# Changes to a nanobody directed at ribosomal protein uL23

The target was large ribosomal subunit protein uL23 from a Myxococcales bacterium.

Target sequence: MSALLRLIEKPIVSEKAELLRDSTDTYTFAVALDANKRQIAAAVKDAFDVEVIDVRTNIVRGKTRRMGGNIGRRKNWKKAYVRVAEGQVIEALEPVEEIPEFEEEN

Starting nanobody, numbered sequentially along the chain: QVQLQESGGGLVQAGGSLRLSCAASEHISGVKILGWFRQAPGKEREFVAAIFVLFDLTYYADSVKGRFTISRDNAKRTQYLQMSSLKPEDTAVYYCAAKLRSKGRNSPELYDYWGQGTQVTVSS

The predicted pose of the binder on its target:
């Protein structure tokens, strides 16, 4: 059982993430802060049986809050952008296709 | 040797409910997908529902969406299919299955472990 799979914490399913998937074959994940690009690529390949051609990461800083003159900061987290080989999809993360004409009558 | 065993099948009236269970005889290392398939006489085995275990994402065939719910209890090595609003068209032998690869969720030929099946009969 691959310990690397724990590095992938959740998929990011925002509208921006869906556009990246559709336009550039790029999937977005929240990952462990200590995960490096090599580990993320291996984890995604193992979890989803895809060829990973590029991984980019960005640390998202926790939002700063002011409370009565004191400053607090929320926990940082890492976002990963994982590009898969052309013609491949991560089947588990494909959107459920809702039929647009689903409720025309009644 | 790992064995999957379904239970909970039987005869039920249309509109009724039934819960199927599937227990594994031992832990299966590396399972990515747990699934349910069904086969009516003279027809091919068809996809019903699945769970991708990493994030517990669920998937359903269009014919059962909103009526069936798949779930699992990892501690008991058991998956479940809750069937509601049953129709005569749901009559089939139901099979549970487990898959070590994440691709081919809907393709029965790509599943690695199978139960022996349980009959579900929905009378009108």
């Amino acid at each position: 059982m691959s310990a690397l799979l724990r590095l992938i914490e959740k998929p990011i399913v925002s509208e921006k993430a869906e556009l990246l998937r559709d336009s550039t074959d790029t999937y977005t994940f929240a990952v462990a802060l200590d995960a490096n690009k090599r580990q993320i690529a291996a984890a995604v390949k193992d979890a989803f049986d895809v060829e990973v051609i590029d991984v980019r990461t960005n640390i998202v800083r926790g939002k700063t809050r002011r409370m009565g003159g004191n400053i607090g900061r929320r926990k940082n987290w890492k976002k990963a952008y994982v590009r898969v080989a052309e013609g491949q999809v991560i089947e588990a993360l494909e959107p459920v296709e809702e039929i647009p004409e689903f409720e025309e009558e009644n | 040797q790992v064995q999957l065993q379904e239970s909970g099948g039987g005869l039920v009236q249309a509109g009724g409910s039934l819960r199927l269970s599937c227990a594994a005889s031992e832990h299966i290392s590396g399972v990515k997908i747990l699934g349910w398939f069904r086969q009516a006489p003279g027809k091919e085995r068809e996809f019903v529902a699945a769970i991708f275990v990493l994030f517990d994402l669920t998937y359903y065939a269009d014919s059962v969406k909103g009526r069936f719910t798949i779930s699992r209890d990892n501690a008991k090595r058991t998956q479940y299919l809750q069937m509601s609003s049953l129709k005569p068209e749901d009559t089939a032998v139901y099979y549970c299955a487990a898959k070590l690869r994440s691709k081919g969720r809907n393709s029965p030929e790509l599943y690695d472990y199978w139960g022996q099946g349980t009959q579900v009969t929905v009378s009108s």

All structures and binding effects described here came from computation, not from measurement.

## S102M/G104D

The first mutant altered two CDR3 residues: S102, which lay against target F48 and hydrogen-bonded to its backbone and to D49, and G104, whose backbone bonded to target E91. The predicted effect on binding was strongly unfavorable, and the starting design remained the incumbent. No reliable pose emerged. Methionine may have been too large, or aspartate repelled by E91.

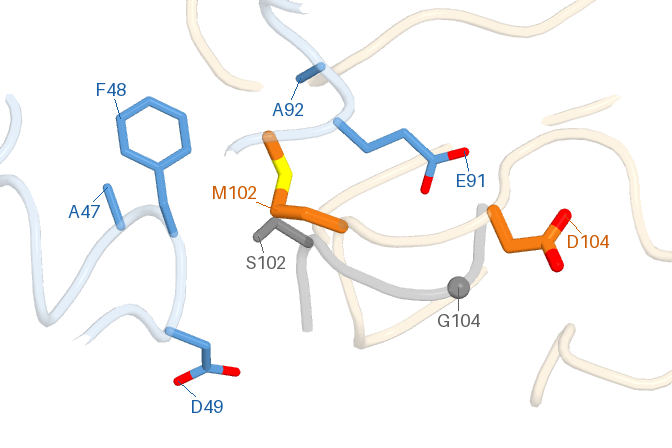
S102M/G104D near target F48, D49 and E91, with old side chains gray, new ones orange and target residues blue. In every panel, a dashed line is a polar contact in that particular model; the description keeps to bonds found in a majority of the models.

## R101N/K103E

In CDR3, R101 and K103 both rested on target D49, the arginine forming a salt bridge. With R101N/K103E, the modelled hold on the target loosened. Both new residues only grazed D49, and E103 also brushed target E91. Exchanging two positive charges for a neutral and a negative one probably suited this acidic surface poorly.

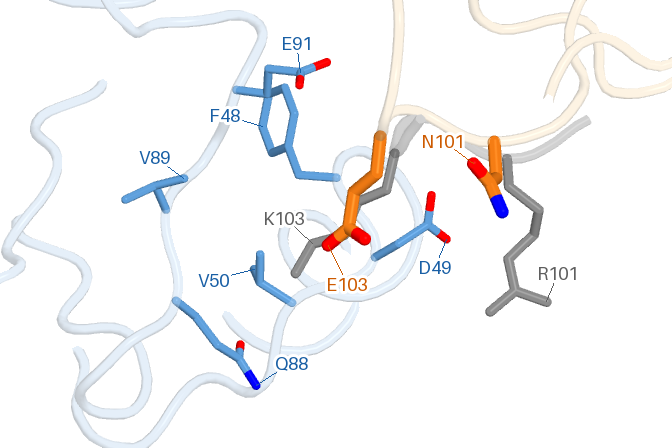
R101N/K103E near target D49, V89 and E91.

## N106R/S107R

Neither N106 nor S107, further along CDR3, had a steady contact with the target. N106R/S107R appeared to improve predicted binding, and this mutant became the incumbent. R106 lay against target E97 and R107 brushed I99, while binder R105 gained a salt bridge to E91 and binder K103 moved from D49 to E91. Long, positive side chains plausibly complemented the target's glutamate-rich tail.

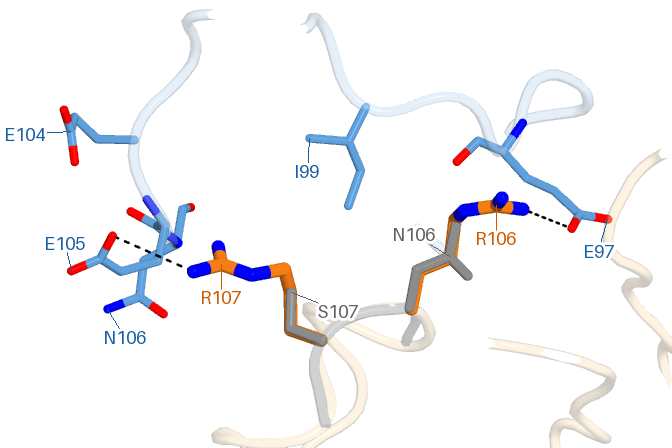
N106R/S107R near target E97 and I99, with the old binder laid onto the new pose.

## K32H/R101N

K32 in CDR1 bonded to the backbone of target D46, touched A47 and, like binder R101, formed a salt bridge with D49. With K32H/R101N included, the binder was expected to underperform the incumbent. H32 touched target M1 and A47 and bonded to the D46 and A47 backbones, but N101 hardly reached D49. Losing both salt bridges at once may have outweighed the new contacts.

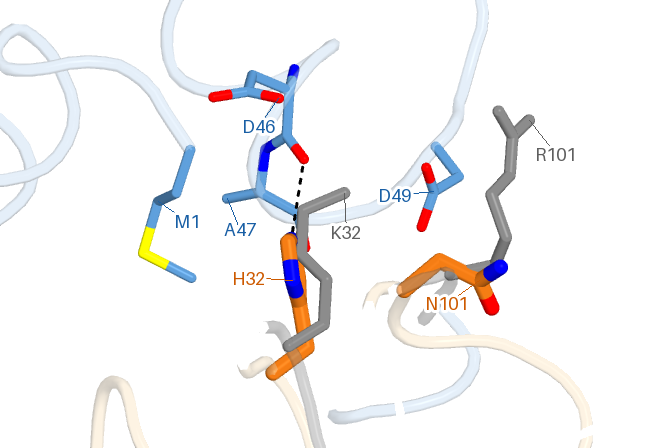
K32H/R101N near target M1, D46, A47 and D49.

## F52I/Y59R

In CDR2, F52 sat against target F48 and A92, while Y59 lay on A92 and bonded to its backbone. What followed from F52I/Y59R was a severe impairment of predicted binding. The mutant could not be placed with confidence, perhaps because this nonpolar patch depended on one or both aromatic rings.

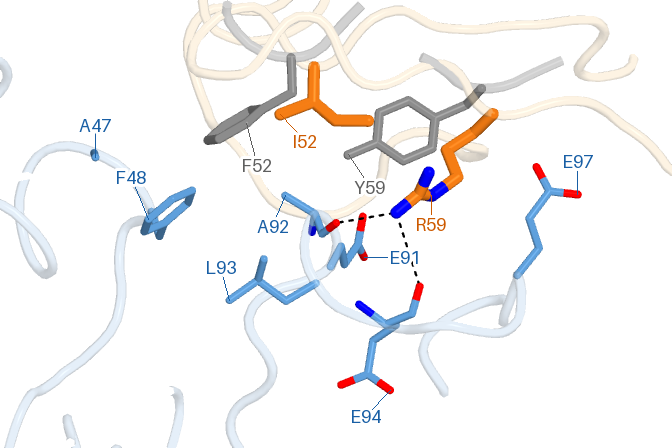
F52I/Y59R near target F48, A92 and L93.

## L57I/R101G

L57 in CDR2 only skimmed target A92 and L93, whereas R101 was paired with D49. L57I/R101G was computed to be a better binder and became the incumbent. I57 made the same light contacts, G101 scarcely touched D49, and binder K103 returned from E91 to D49. The salt bridge from position 101 was thus dispensable here. The contacts did not explain the gain, although glycine may have eased the loop's conformation.

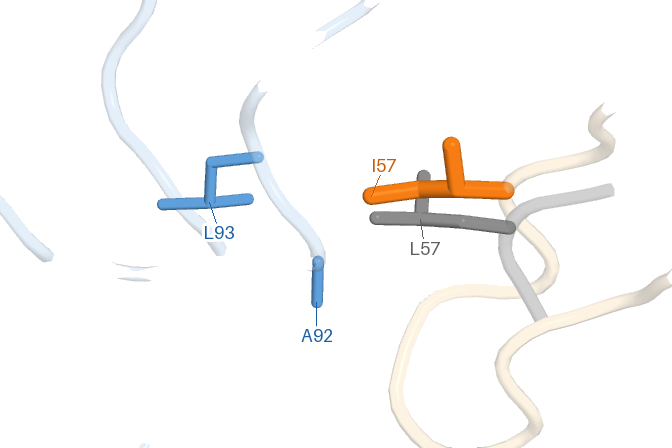
L57I beside target A92 and L93.

## F55W/R105P

F55 in CDR2 nestled among target I8, K10, P11, F29, F48 and L93. R105 formed a salt bridge with target E91 and bonded to the E91 and V96 backbones. For F55W/R105P, the computed effect was highly unfavorable, and no dependable pose was found. Tryptophan may have overfilled the hollow, while proline removed both a charge and a backbone hydrogen-bond donor.

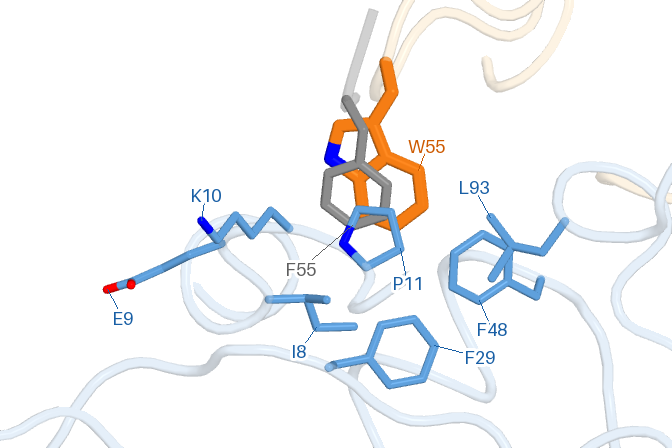
F55W among target I8, K10, P11, F29, F48 and L93.

## S102R/R106K

S102 still engaged target F48 and D49, and R106 now lay along E97 and E98, with a salt bridge to E97. With S102R/R106K, the predicted hold loosened drastically. No credible complex was obtained. Because lysine preserved the charge at 106, crowding by arginine at 102 seemed the likelier cause.

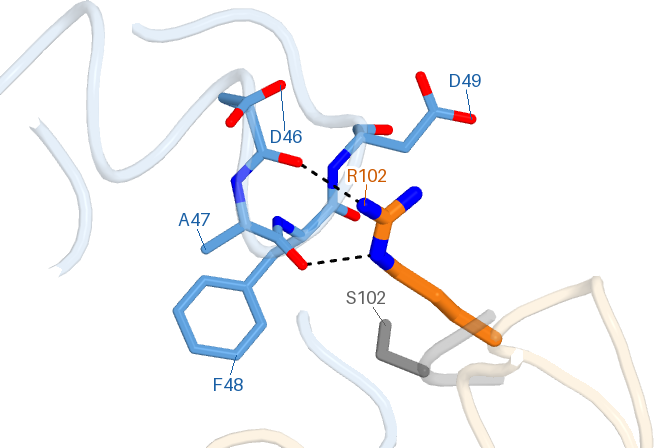
S102R near target A47, F48 and D49.

## F52W/F55L

This mutant replaced the two CDR2 phenylalanines that shared target F48, of which F55 also filled the hollow beside P11. F52W/F55L appeared to impair modelled binding greatly. W52 touched target E91 and A92, and L55 retained only P11. Both had left F48, as had binder L54, and binder Y59 lost its bond to A92. The hydrophobic cluster apparently required a closer match of shape.

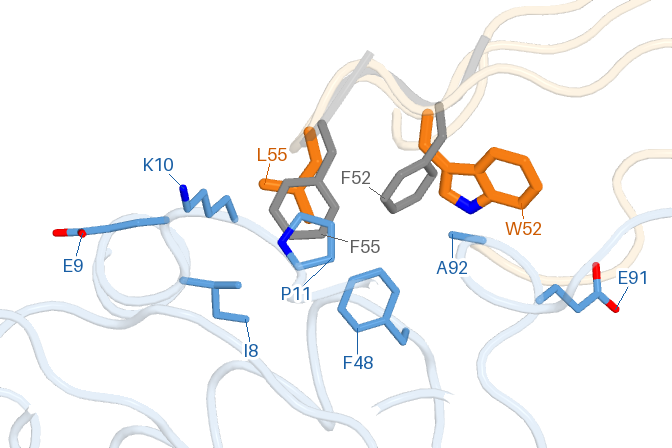
F52W/F55L near target P11, F48, E91 and A92.

## K32R/S102Y

K32 and S102 together engaged the target stretch from D46 to D49. Carrying K32R/S102Y, the binder was predicted to fall far short of the incumbent. Its position on the target was unresolved. The change at 32 conserved charge, so suspicion again fell on bulk at 102, though arginine could not be cleared.

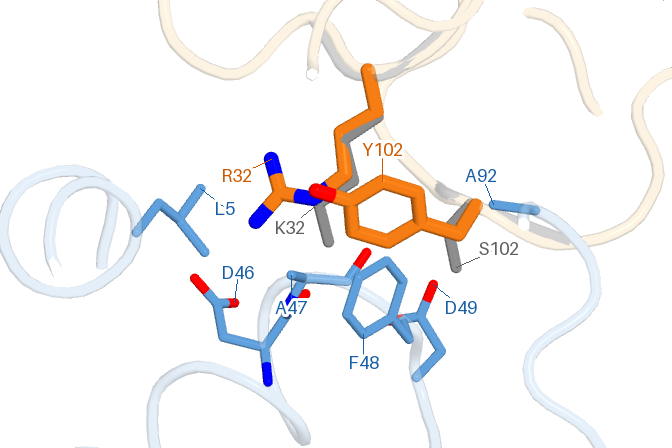
K32R/S102Y near target D46, A47, F48 and D49, with the mutant laid onto the earlier design's pose.

## S102V/R105E

S102 anchored CDR3 at target F48 and D49, and R105 anchored it at E91 and V96. S102V/R105E was followed by a large loss of predicted binding, with no trustworthy pose. Branched valine may have been too wide for the site, and glutamate would have faced the like charge of target E91.

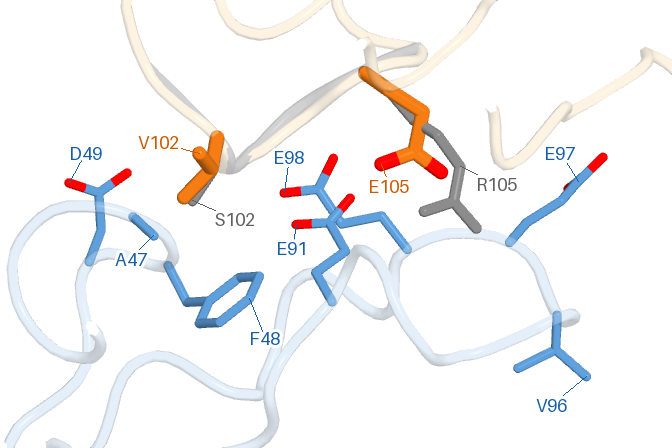
S102V/R105E near target F48, D49 and E91, with the mutant laid onto the earlier design's pose.

## R105I/R106N

R105 and R106 formed salt bridges with target E91 and E97, respectively. R105I/R106N was, by prediction, a much worse binder. The pose shifted, leaving I105 in faint contact with E91 and the binder's N106 against target P100. Without these two charges, CDR3 probably lost its register along the acidic tail.

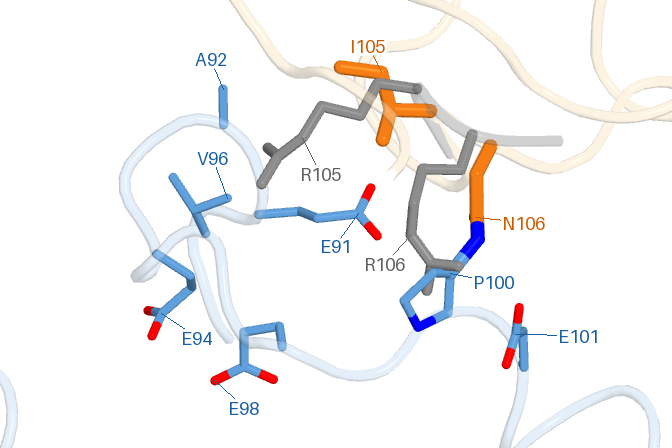
R105I/R106N near target E91, E98 and P100.

## L54P/G101I

L54 in CDR2 rested on target F48, and G101 lay just within reach of D49. The modelled effect of L54P/G101I was markedly unfavorable. P54 had no steady contact and I101 only grazed D49, while binder F55 lost target L93 and R105 lost its salt bridge to E91. Proline may have distorted CDR2, or isoleucine may have restricted CDR3.

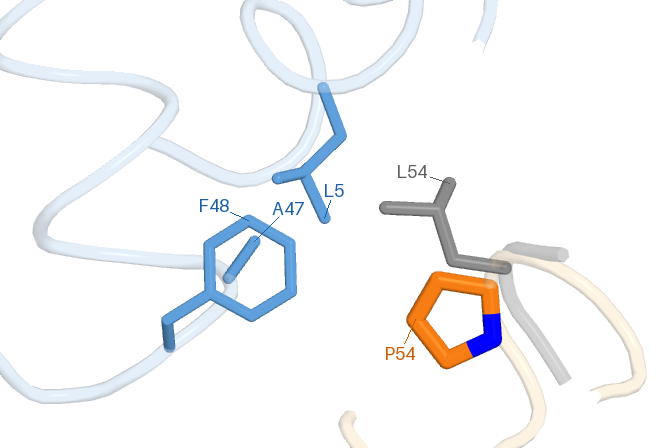
L54P near target L5, A47 and F48.

## I57V/R105K

I57 lightly touched target A92 and L93, and R105 held E91 and V96. With I57V/R105K, the computed hold weakened sharply. V57 brushed only A92. K105 formed salt bridges with target E91 and E94 but lacked arginine's bonds to the target backbone, and binder R106 no longer lay against E97. Positive charge alone seemed insufficient at 105, although valine may have contributed to the loss.

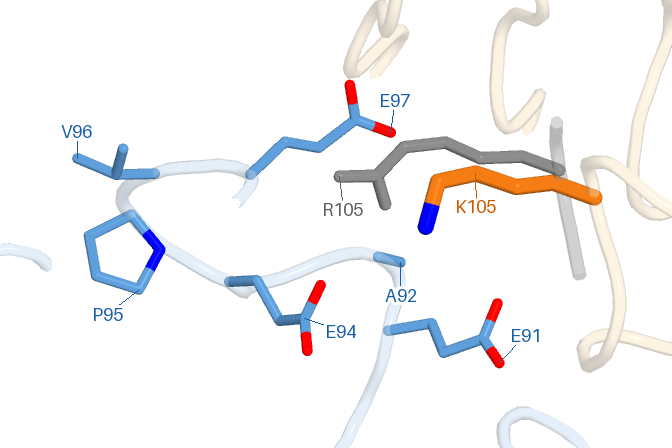
R105K near target E91, E94, V96 and E97.

## Y59Q/R105L

Y59 and R105 both bonded to the target backbone, the former at A92 and the latter at E91 and V96. Y59Q/R105L appeared to reduce predicted binding substantially. Q59 bonded to the E91 backbone and touched V96, while L105 lay on E91 and bonded to it through its own backbone. Leucine could not form the salt bridge, and binder K32, F55 and R106 each lost a contact, suggesting a poorer fit overall.

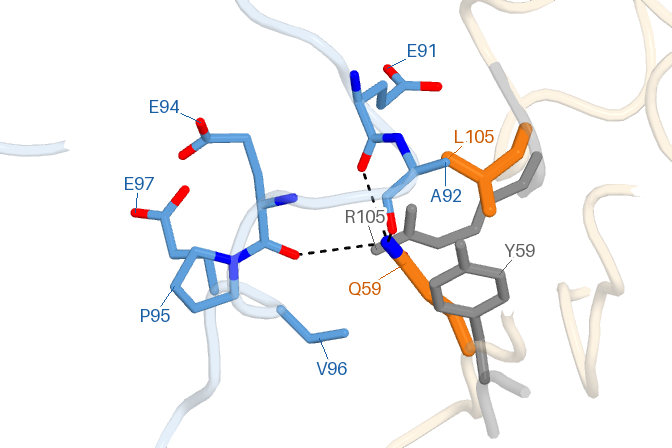
Y59Q/R105L near target E91, A92 and V96.

## F55S/Y59R

F55 occupied the hollow around target P11 and F48, and Y59 covered A92. With F55S/Y59R present, the binder was expected to trail the incumbent by a wide margin. No convincing pose resulted. Serine would have left the hollow largely empty, and arginine was probably a poor substitute for a ring on a nonpolar surface.

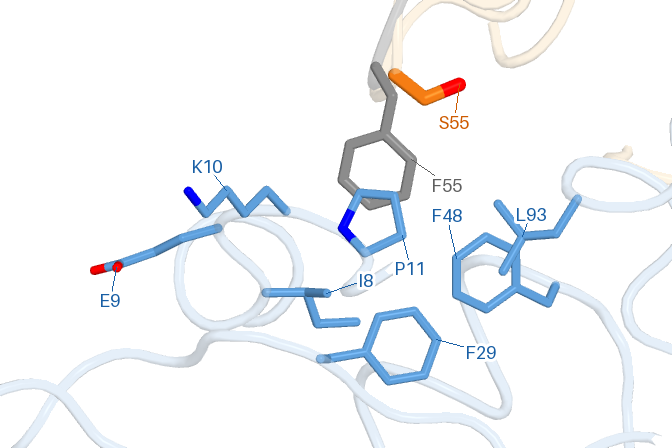
F55S among target I8, P11, F29 and F48, with the mutant laid onto the earlier design's pose.

## S102A/K103Y

S102 lay on target F48 and bonded to F48 and D49, while K103 rested on D49 and bonded to its backbone. S102A/K103Y brought an enhancement of predicted binding, and the mutant became the incumbent. A102 lay against both target residues and kept its own backbone bond to D49, so the serine hydroxyl was dispensable here. Y103 spanned target D49, E91 and P100 and bonded to the V89 backbone. Binder G104 and R106 gained backbone bonds to E97, although R106 lost its salt bridge. A small residue beside a broad ring may have seated the loop more closely, but neither change was tested alone.

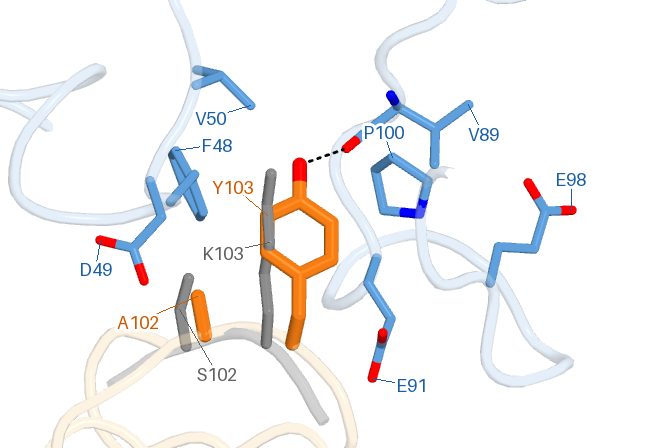
S102A/K103Y near target F48, D49, V89, E91 and P100.

## The best design and the preferences of the target

The best design carried L57I/R101G/S102A/K103Y/N106R/S107R. It had a confidently modelled interface and was predicted to bind far better than the starting nanobody.

Final sequence: QVQLQESGGGLVQAGGSLRLSCAASEHISGVKILGWFRQAPGKEREFVAAIFVLFDITYYADSVKGRFTISRDNAKRTQYLQMSSLKPEDTAVYYCAAKLGAYGRRRPELYDYWGQGTQVTVSS

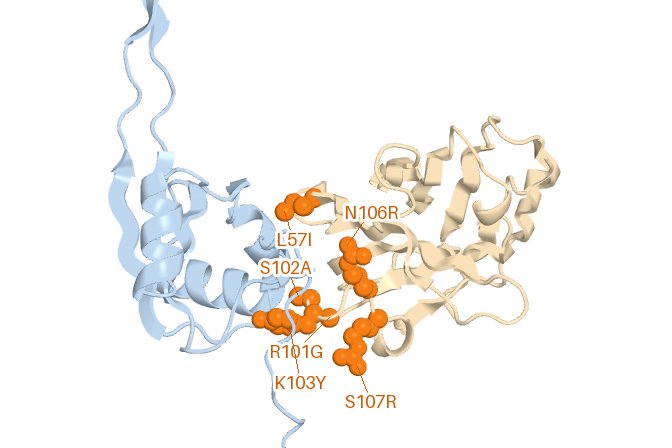
The final complex, with the target pale blue, the binder pale orange and side chains that differ from the start as orange spheres.

Because every mutant combined two changes, preferences at single positions remained inferences. In CDR2, the predictions favored keeping F52, L54 and F55 around target F48, with F55 reaching I8, K10 and P11, and keeping Y59 on target A92. In CDR1, they favored K32 beside target D46 and D49.

In CDR3, they favored a small residue at 102, alanine or serine, against target F48 and D49, flanked by glycine at 101 and tyrosine at 103. Target E91 and the tail around E97 were best served by G104 and arginines at 105 to 107. R105, which combined a salt bridge with bonds to the target backbone, was never replaced without a large predicted loss, even by lysine. The predictions argued against bulk or branching at 102, acidic residues at 103 to 105, proline at 54 or 105, and replacing the aromatic residues of CDR2.